# Designing a nanobody against an AcrR-family regulator

The target is an AcrR-family DNA-binding transcriptional regulator from Actinomycetes.

Target sequence: MPRVVDHQQRRAEIVHAVWQLIARRGIAGVTLRAVAAEAEISMGRVQHYFSSREELVLHGCRMMLDGAQEALARNTDDLTPWQELCVLVRHSIPQTPEFAVGTIVWNAYIALAVDSPAIADLVRRAHRDGVERARDLLVAAQADGTVRDDLDPRRTGQRLLALSEGYGVRVLAGSLDAAEALDVVDAELRGLLDANGTSAER

Starting nanobody, numbered sequentially along the chain: QVQLVETGGGLVQPGGSLKLSCAASGSTAGIDRMGWYRQAPGKQRELVATMTSFGNIKSEDSVKGRFTISRDNAKNTVYLQMNSLKPEDTAVYYCNAFFPGVLYLEYWGQGTQVTVSS

Here is the predicted structure of the unmutated complex.
């Protein structure tokens, strides 16, 4: 019987299984057999779409990054530079256990980058693009008067994104609550605001 | 897990009105943009109207002045008041919620049919 299911949809379903396995068992838990079991298909079916474990793992990273970039762009294109910066900086903090899946998977890929040049390239590009975006948003927020002029946009963006990722890891480890992490990140963001727009006398 | 449940679809005559409702339930902390997309048969899903937690509204030009989006943040519920409905508004209307996270940044409801026909 001919199949009418889109090959891209099938590959996406297999990759979703990869992310769930990473979240529960880490990268080491990802095998073609485990993925087939998680996706409730035969191992031969997985092998039809992906020639190796390495290809499957790499595709999972690429899909995660592309999907995040697309969703963020669509949902922030009408925000002020300040509002978009807040979204960009906060998104590494898992606010619920369900959000933790994404943060776990991302940090697993960061760790894998040590041993995988292809993953390392994706991770480095993602970090570079994030810093460049944060810099651009800060420049725009300085130009519209929201953010203080006395800070370096690139250095500040790099610091905020690194802080947020670091607190995301601490939340995953149970070292502090997500609410506490967001309070710190929000305080750092509010500290960037131009004092002329906010009176300290109050 | 987040679930989005749409209600309020149906059959209506041209010029009529409907009000769609979408309630988000489950792990809803951190929901930002919520709103509505629609898909007519054989067409791509398109924006209708969305609203952020900041109050920013984005809407399709063809529905401006006829459709009004509103939101109850305490209930994680978004509404779409559709007035002056036209046959070209016929579509499945999908609720969408954006969580600015790392994976699973968007959730979609199952959709509710809106049919505008005499």
């Amino acid at each position: 019987m001919p199949r009418v299911v889109d090959h891209q949809q099938r590959r996406a379903e297999i990759v979703h299984a990869v992310w769930q396995l990473i979240a529960r068992r880490g990268i080491a838990g990802v095998t073609l057999r485990a993925v087939a079991a998680e996706a409730e298909i035969s191992m031969g079916r997985v092998q039809h779409y992906f020639s190796s474990r390495e290809e499957l793992v790499l595709h999972g990273c690429r899909m995660m990054l592309d999907g995040a970039q697309e969703a963020l762009a669509r949902n922030t294109d009408d925000l002020t530079p300040w509002q978009e910066l807040c979204v960009l900086v906060r998104h590494s903090i898992p606010q619920t256990p369900e959000f933790a899946v994404g943060t776990i998977v991302w940090n697993a890929y960061i760790a894998l980058a040590v041993d995988s040049p292809a993953i390392a390239d994706l991770v480095r590009r993602a970090h570079r693009d994030g810093v460049e975006r944060a810099r651009d948003l800060l420049v725009a927020a300085q130009a519209d008067g929201t953010v203080r002029d006395d800070l370096d946009p690139r250095r500040t963006g790099q610091r905020l994104l690194a802080l947020s990722e670091g607190y995301g890891v601490r939340v995953l480890a149970g070292s502090l609550d997500a609410a506490e992490a967001l309070d710190v990140v929000d305080a750092e963001l509010r500290g960037l605001l131009d004092a002329n727009g906010t009176s300290a006398e109050r | 897990q987040v679930q989005l449940v749409e209600t309020g679809g149906g059959l209506v005559q041209p010029g009529g009105s409907l009000k769609l409702s979408c309630a988000a339930s489950g792990s809803t902390a951190g929901i930002d943009r919520m709103g509505w997309y629609r898909q007519a048969p054989g067409k791509q899903r398109e924006l209708v109207a969305t609203m952020t937690s900041f109050g920013n509204i984005k809407s399709e030009d063809s529905v401006k002045g006829r459709f009004t989006i509103s939101r109850d943040n305490a209930k994680n519920t978004v509404y779409l008041q559709m007035n002056s409905l036209k046959p070209e508004d016929t579509a499945v209307y999908y609720c969408n919620a954006f969580f600015p996270g790392v994976l699973y940044l968007e959730y979609w409801g199952q959709g509710t049919q809106v049919t505008v026909s005499s």

All structures here are computed rather than measured, so every effect on binding is a prediction.

## 1. Ser27→Tyr and Asn56→Tyr

This variant is predicted to be strongly affinity-reducing. In the starting nanobody, Ser27 in CDR1 rests on target Thr96, while Asn56 in CDR2 touches target Leu79 and hydrogen-bonds to the backbone of Asp78. With the tyrosines, no reliable binding pose emerges. Either ring may be too bulky, but their effects cannot be separated.

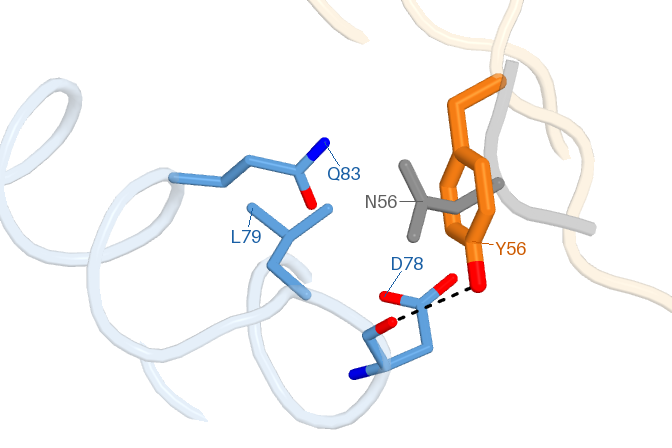
Asn56→Tyr near target Asp78, Leu79 and Gln83, with the old side chain gray, the new one orange and target residues blue. Each close-up shows one of several predicted models, with close polar atoms joined by dashes; the description keeps to bonds found in a majority of the models.

## 2. Ala29→Glu and Val102→Thr

After these mutations, the nanobody is expected to lose affinity relative to the starting design. Position 29 in CDR1 only grazes the target with either side chain. Val102 in CDR3 packs against target Met64, Gly102 and Trp106, whereas threonine meets target Phe99 instead. A hydroxyl may suit that nonpolar patch poorly, although the added glutamate could also contribute.

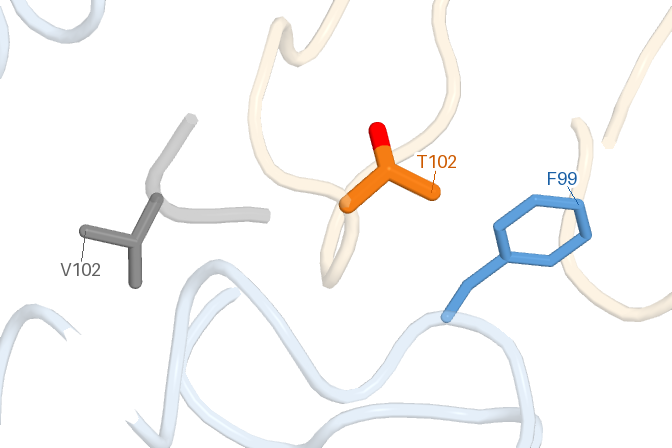
Val102→Thr near target Phe99, with the old binder superimposed on the new pose.

## 3. Val102→Pro

When Val102→Pro is introduced into the starting design, predicted binding declines. Proline keeps the contact with target Gly102 but gives up Met64 and Trp106. Its ring also restricts the backbone, which may make the fit depend on how the rest of the nanobody sits.

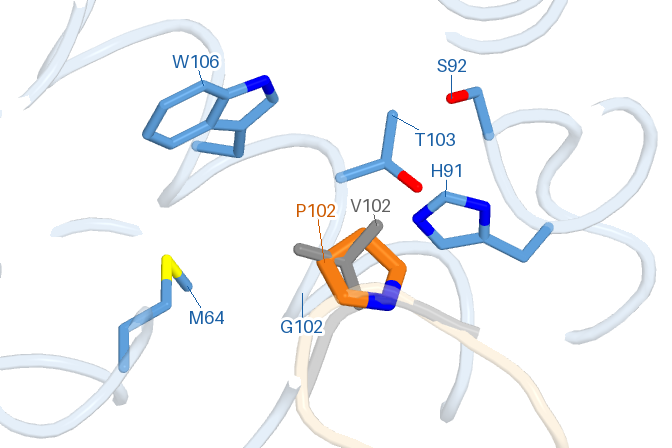
Val102→Pro among target Met64, His91, Ser92, Gly102, Thr103 and Trp106.

## 4. Thr52→Ser and Val102→Pro

Together, these substitutions enhance predicted affinity, and both are carried forward in the best design so far. Proline again packs on target Gly102. In CDR2, replacing Thr52 with serine removes a methyl group and leaves only a glancing contact with target Leu79.

Since proline alone is unfavorable, Ser52 makes the difference in this background, though it is never tested by itself. The contacts at these positions do not explain the gain; perhaps the smaller residue lets the loops settle differently.

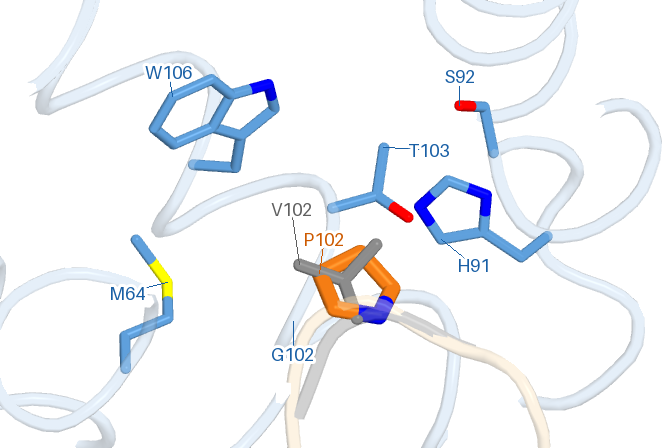
Val102→Pro in the double mutant, with target Met64, His91, Ser92, Gly102, Thr103 and Trp106.

## 5. Gly101→Tyr

Gly101→Tyr produces weaker predicted binding than the best design so far. The CDR3 glycine lies just within reach of target His91 and Phe99. Tyrosine packs along target Ile93, Pro94, Gln95 and Phe99 and hydrogen-bonds to Gln95, so lost contact is not the explanation. Between the nanobody's Pro100 and Pro102, glycine may allow a turn that larger residues strain.

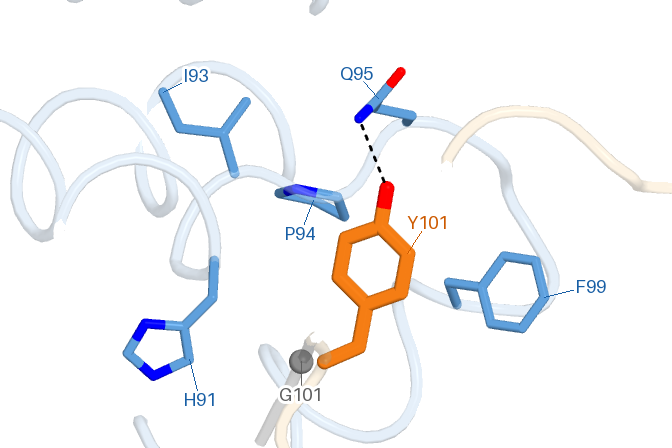
Gly101→Tyr beside target His91, Ile93, Pro94, Gln95 and Phe99.

## 6. Arg33→Leu and Gly101→Ile

Predicted affinity is greatly diminished with this pair. Arg33 in CDR1 normally lies against target Asn75, hydrogen-bonds to its backbone and forms a salt bridge with Asp78. Leucine can supply neither polar interaction, and isoleucine puts a branched side chain into the CDR3 turn. The variant has no dependable pose, and either mutation could be responsible.

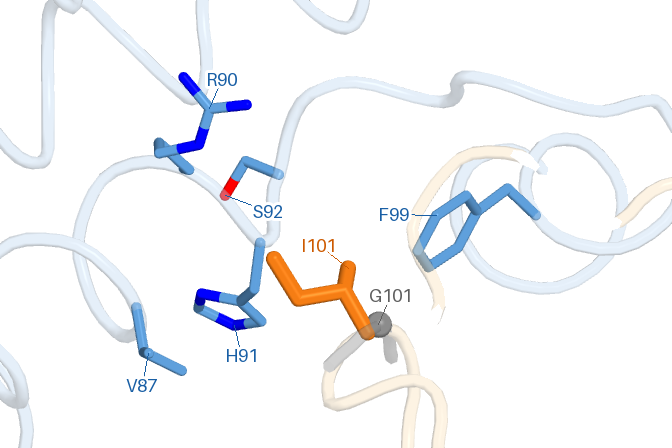
Gly101→Ile near target Val87, Arg90, His91, Ser92 and Phe99, with the variant superimposed on the earlier pose.

## 7. Asn56→Gly

Asn56→Gly is predicted to reduce affinity sharply. In the best design so far, the asparagine packs on target Leu79 and hydrogen-bonds to both Gln83 and the Asp78 backbone. Glycine merely brushes Asp78. The nanobody's Tyr104 gains contacts with target Ala68 and Leu72, but these apparently cannot replace an amide that bridges neighboring polar groups.

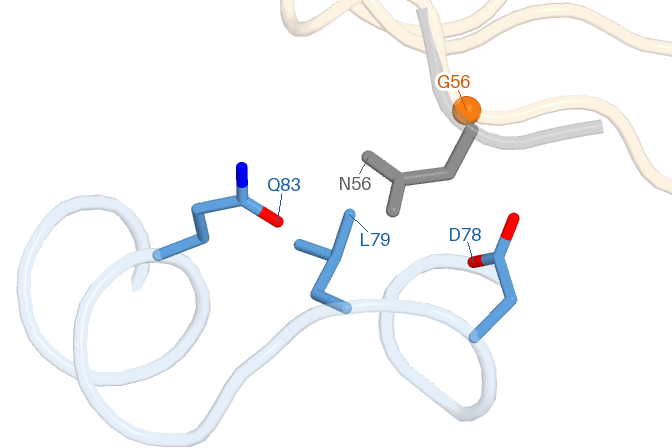
Asn56→Gly beside target Asp78, Leu79 and Gln83.

## 8. Arg33→Ile

After Arg33→Ile, the nanobody is expected to show a large loss in affinity. No credible pose remains once the interactions with target Asn75 and Asp78 are removed. This mutation isolates position 33, and suggests that a short hydrocarbon cannot replace arginine's reach, charge and hydrogen bonding.

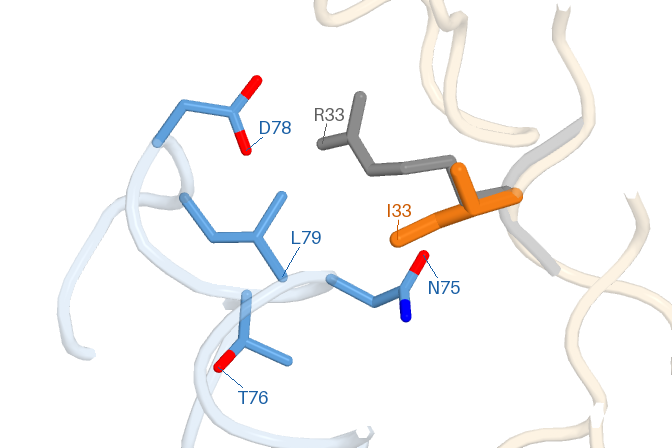
Arg33→Ile near target Asn75, Thr76, Asp78 and Leu79, with the variant superimposed on the earlier pose.

## 9. Phe99→Trp and Gly101→Trp

When both tryptophans enter CDR3, predicted binding declines steeply. The nanobody's Trp99 packs on target Phe99, as its phenylalanine does. Trp101 reaches target Leu65, Ala68, His91 and Trp106, and the nanobody's Pro102 also meets Trp106. Added contact again fails to help. Strain in the turn would be consistent with variant 5, but Trp99 may share the cost.

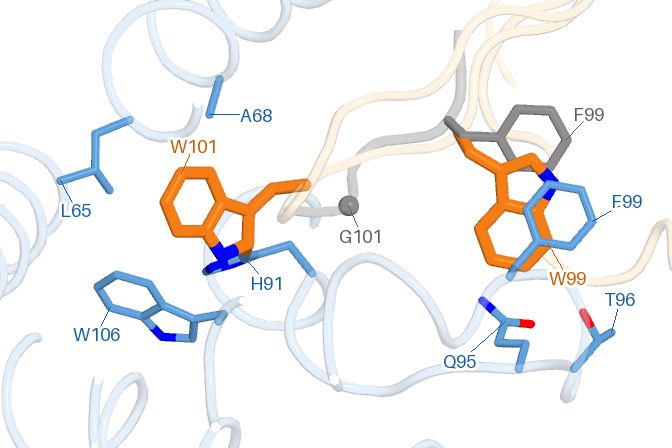
Gly101→Trp and Phe99→Trp among target Leu65, Ala68, His91, Gln95, Thr96, Phe99 and Trp106.

## 10. Ser52→Thr and Phe54→Val

These CDR2 substitutions greatly reduce predicted affinity. Phe54 spreads its ring over target Leu79, Gln83 and Val87, while neither Val54 nor Thr52 holds a stable contact. The nanobody's Asn56 also loses target Asp78 and Leu79, and its Ser27 leaves target Thr96. Valine is probably too short for this surface, although restoring Thr52 also recreates the unfavorable pairing with Pro102 in variant 3.

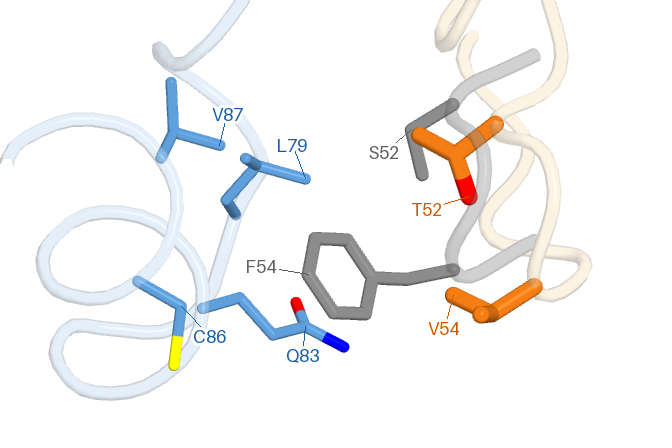
Phe54→Val and Ser52→Thr near target Leu79, Gln83, Cys86 and Val87.

## 11. Ile57→Thr

Ile57→Thr leaves predicted binding essentially unaltered and is not carried forward. Both CDR2 side chains only skim target Asp78, which probably explains why the change in polarity matters little. Elsewhere, the nanobody's Leu105 gains packing on target Glu98, while its Arg33 loses packing on target Asn75.

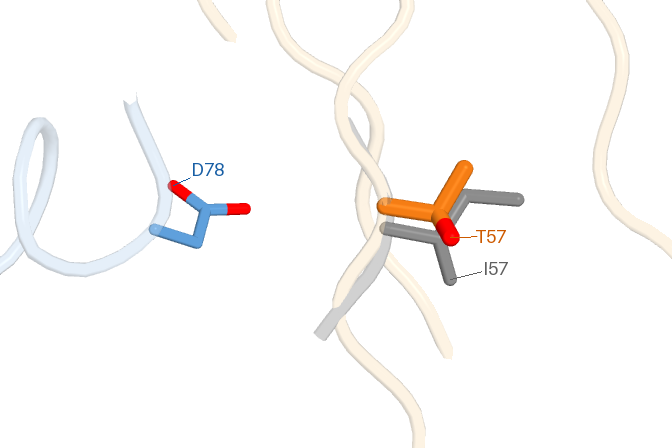
Ile57→Thr beside target Asp78.

## 12. Asp32→Leu

With Asp32→Leu, predicted affinity improves, and this variant becomes the best design so far. The CDR1 aspartate hardly reaches target Val87, whereas leucine packs against it. Replacing a charge with a hydrocarbon beside this nonpolar residue plausibly lowers the cost of excluding water. CDR3 gains contacts too: Pro100 meets target His91, and Leu105 meets target Glu98.

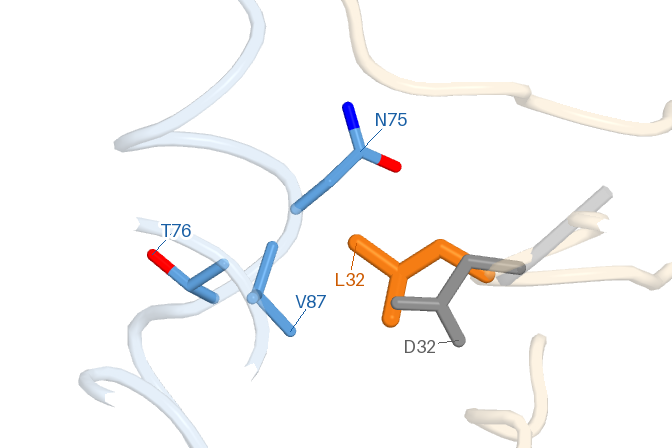
Asp32→Leu near target Asn75, Thr76 and Val87.

## 13. Arg33→Glu and Ile57→Met

This combination is predicted to be strongly affinity-reducing. Glu33 loses arginine's hydrogen bond and salt bridge, retaining only a faint contact with target Asn75, and the pose shifts. Met57 stays at the fringe of target Asp78. Given variants 8 and 11, placing a negative charge near Asp78 is the likelier cause, though it is not isolated here.

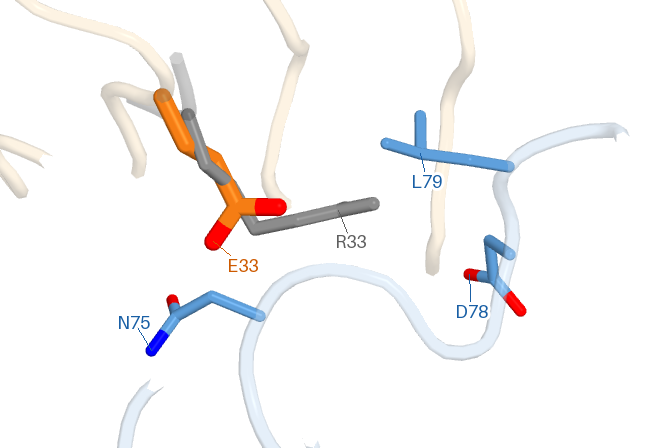
Arg33→Glu near target Asn75, Asp78 and Leu79.

## 14. Phe54→Val and Leu105→Pro

After these mutations, the nanobody is expected to bind far more weakly than the best design so far. Val54 only grazes target Gln83, and nearby Asn56 loses its hold on target Leu79 and Gln83. In CDR3, Leu105 packs on target Glu98 and Phe99, while proline meets Ala71 instead. Both mutations may contribute, but Asn56 is disturbed in both Val54 variants, suggesting that the aromatic ring helps seat CDR2.

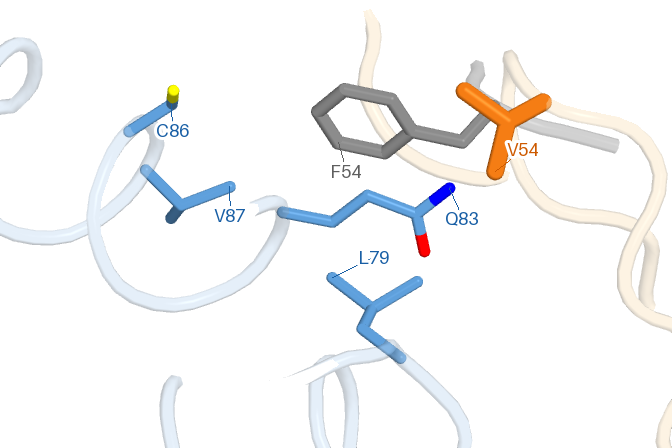
Phe54→Val beside target Leu79, Gln83, Cys86 and Val87.

## 15. Phe98→Pro and Leu103→His

When this pair is introduced into CDR3, predicted binding falls markedly. Phe98 covers target Ala71 and Asn75, but proline retains only Asn75. Leu103 fits against target Trp19, Met64, Gly102 and Val105. Histidine loses Trp19 and Val105 while gaining a hydrogen bond to the target's Gly102 backbone. That bond seems poor compensation for lost nonpolar packing, although neither mutation is tested alone.

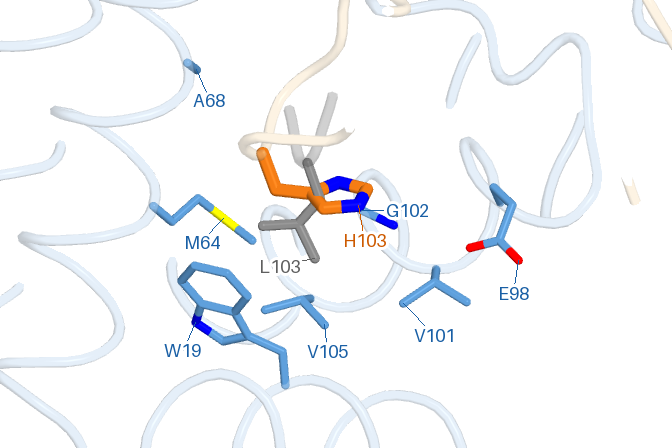
Leu103→His among target Trp19, Met64, Ala68, Glu98, Val101, Gly102 and Val105.

## 16. Ser27→Asn

The Ser27→Asn substitution is about neutral for predicted affinity, so serine stays. Asparagine preserves the contact with target Thr96 and adds packing and a hydrogen bond to Glu98. The bond may simply replace one that the same groups would make with water.

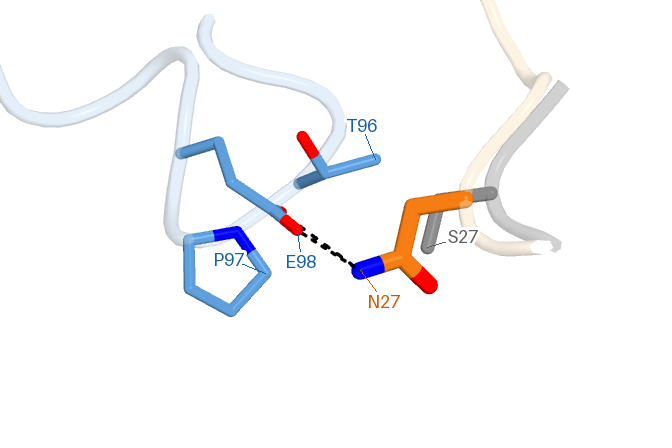
Ser27→Asn beside target Thr96, Pro97 and Glu98.

## 17. Leu105→His

Leu105→His produces little change in predicted binding and is not carried forward. Histidine gives up target Glu98 but still packs on target Phe99, and the nanobody's Pro102 gains contact with target His91. Position 105 appears to tolerate a polar ring that preserves the Phe99 contact.

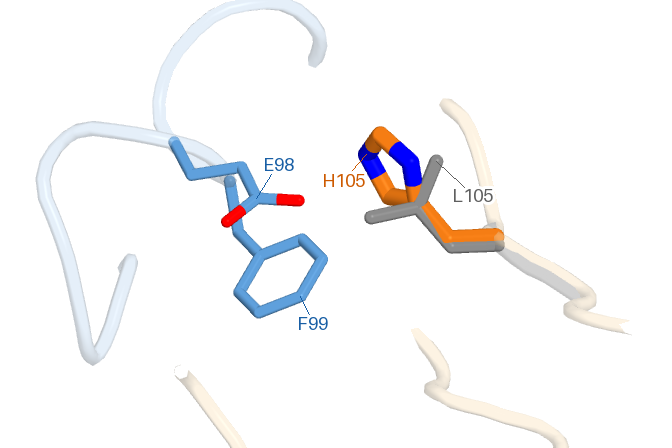
Leu105→His beside target Glu98 and Phe99.

## 18. Tyr104→Phe and Leu105→Pro

With these CDR3 mutations, predicted affinity is diminished relative to the best design so far. Tyr104 packs on target Gly67 and Ala71, and Leu105 on target Glu98 and Phe99; neither replacement keeps a lasting contact. Proline may distort the loop, but the missing tyrosine hydroxyl could also matter.

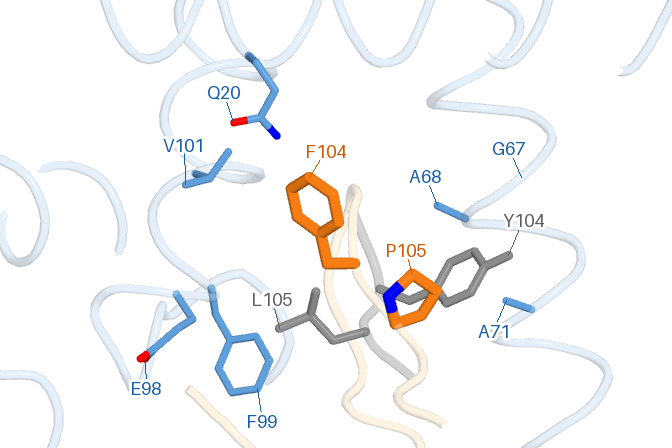
Tyr104→Phe and Leu105→Pro near target Gln20, Gly67, Ala68, Ala71, Glu98, Phe99 and Val101.

## The resulting design

The best design overall is variant 12, carrying Asp32→Leu, Thr52→Ser and Val102→Pro. It is predicted to bind far better than the starting nanobody, with a confidently modeled interface.

Final sequence: QVQLVETGGGLVQPGGSLKLSCAASGSTAGILRMGWYRQAPGKQRELVATMSSFGNIKSEDSVKGRFTISRDNAKNTVYLQMNSLKPEDTAVYYCNAFFPGPLYLEYWGQGTQVTVSS

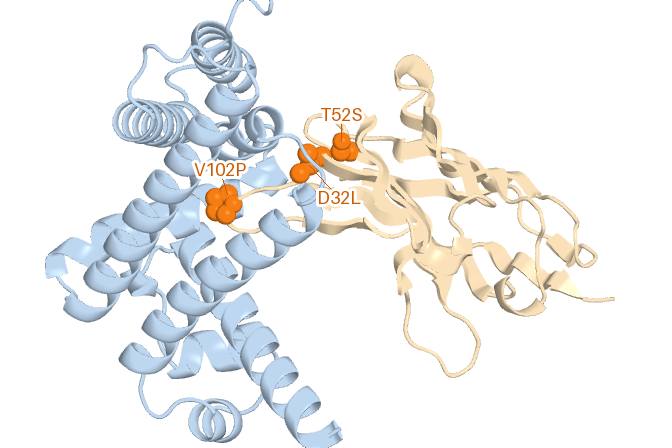
The final complex, with the target pale blue, the nanobody pale orange and the mutated side chains as orange spheres.

## What this target wants from a binder

The predictions favor polar partners around target Asn75 to Gln83. Nanobody Arg33 provides a long, positive side chain for Asn75 and Asp78, and Asn56 provides an amide for the Asp78 backbone and Gln83. Lys58, never varied, adds a salt bridge to target Asp77.

Elsewhere they favor well-fitted nonpolar groups, notably Leu32 against target Val87. The evidence for aromatic Phe54 over target Leu79, Gln83 and Val87, for Phe98 on target Ala71, and for Leu103 against target Trp19, Met64 and Val105 comes from double mutants and is less direct. Gly101 is preferred to the larger residues tried, and Pro102 is favored only in company with Ser52. Nanobody positions 27, 57 and 105 accept at least some polar substitutions.

The predictions argue against removing the charge of Arg33, stripping the side chain from Asn56 or shrinking Phe54. They also discourage bulk at position 101 and, less certainly, proline at 98 or 105. Extra contacts alone are no guarantee of tighter predicted binding.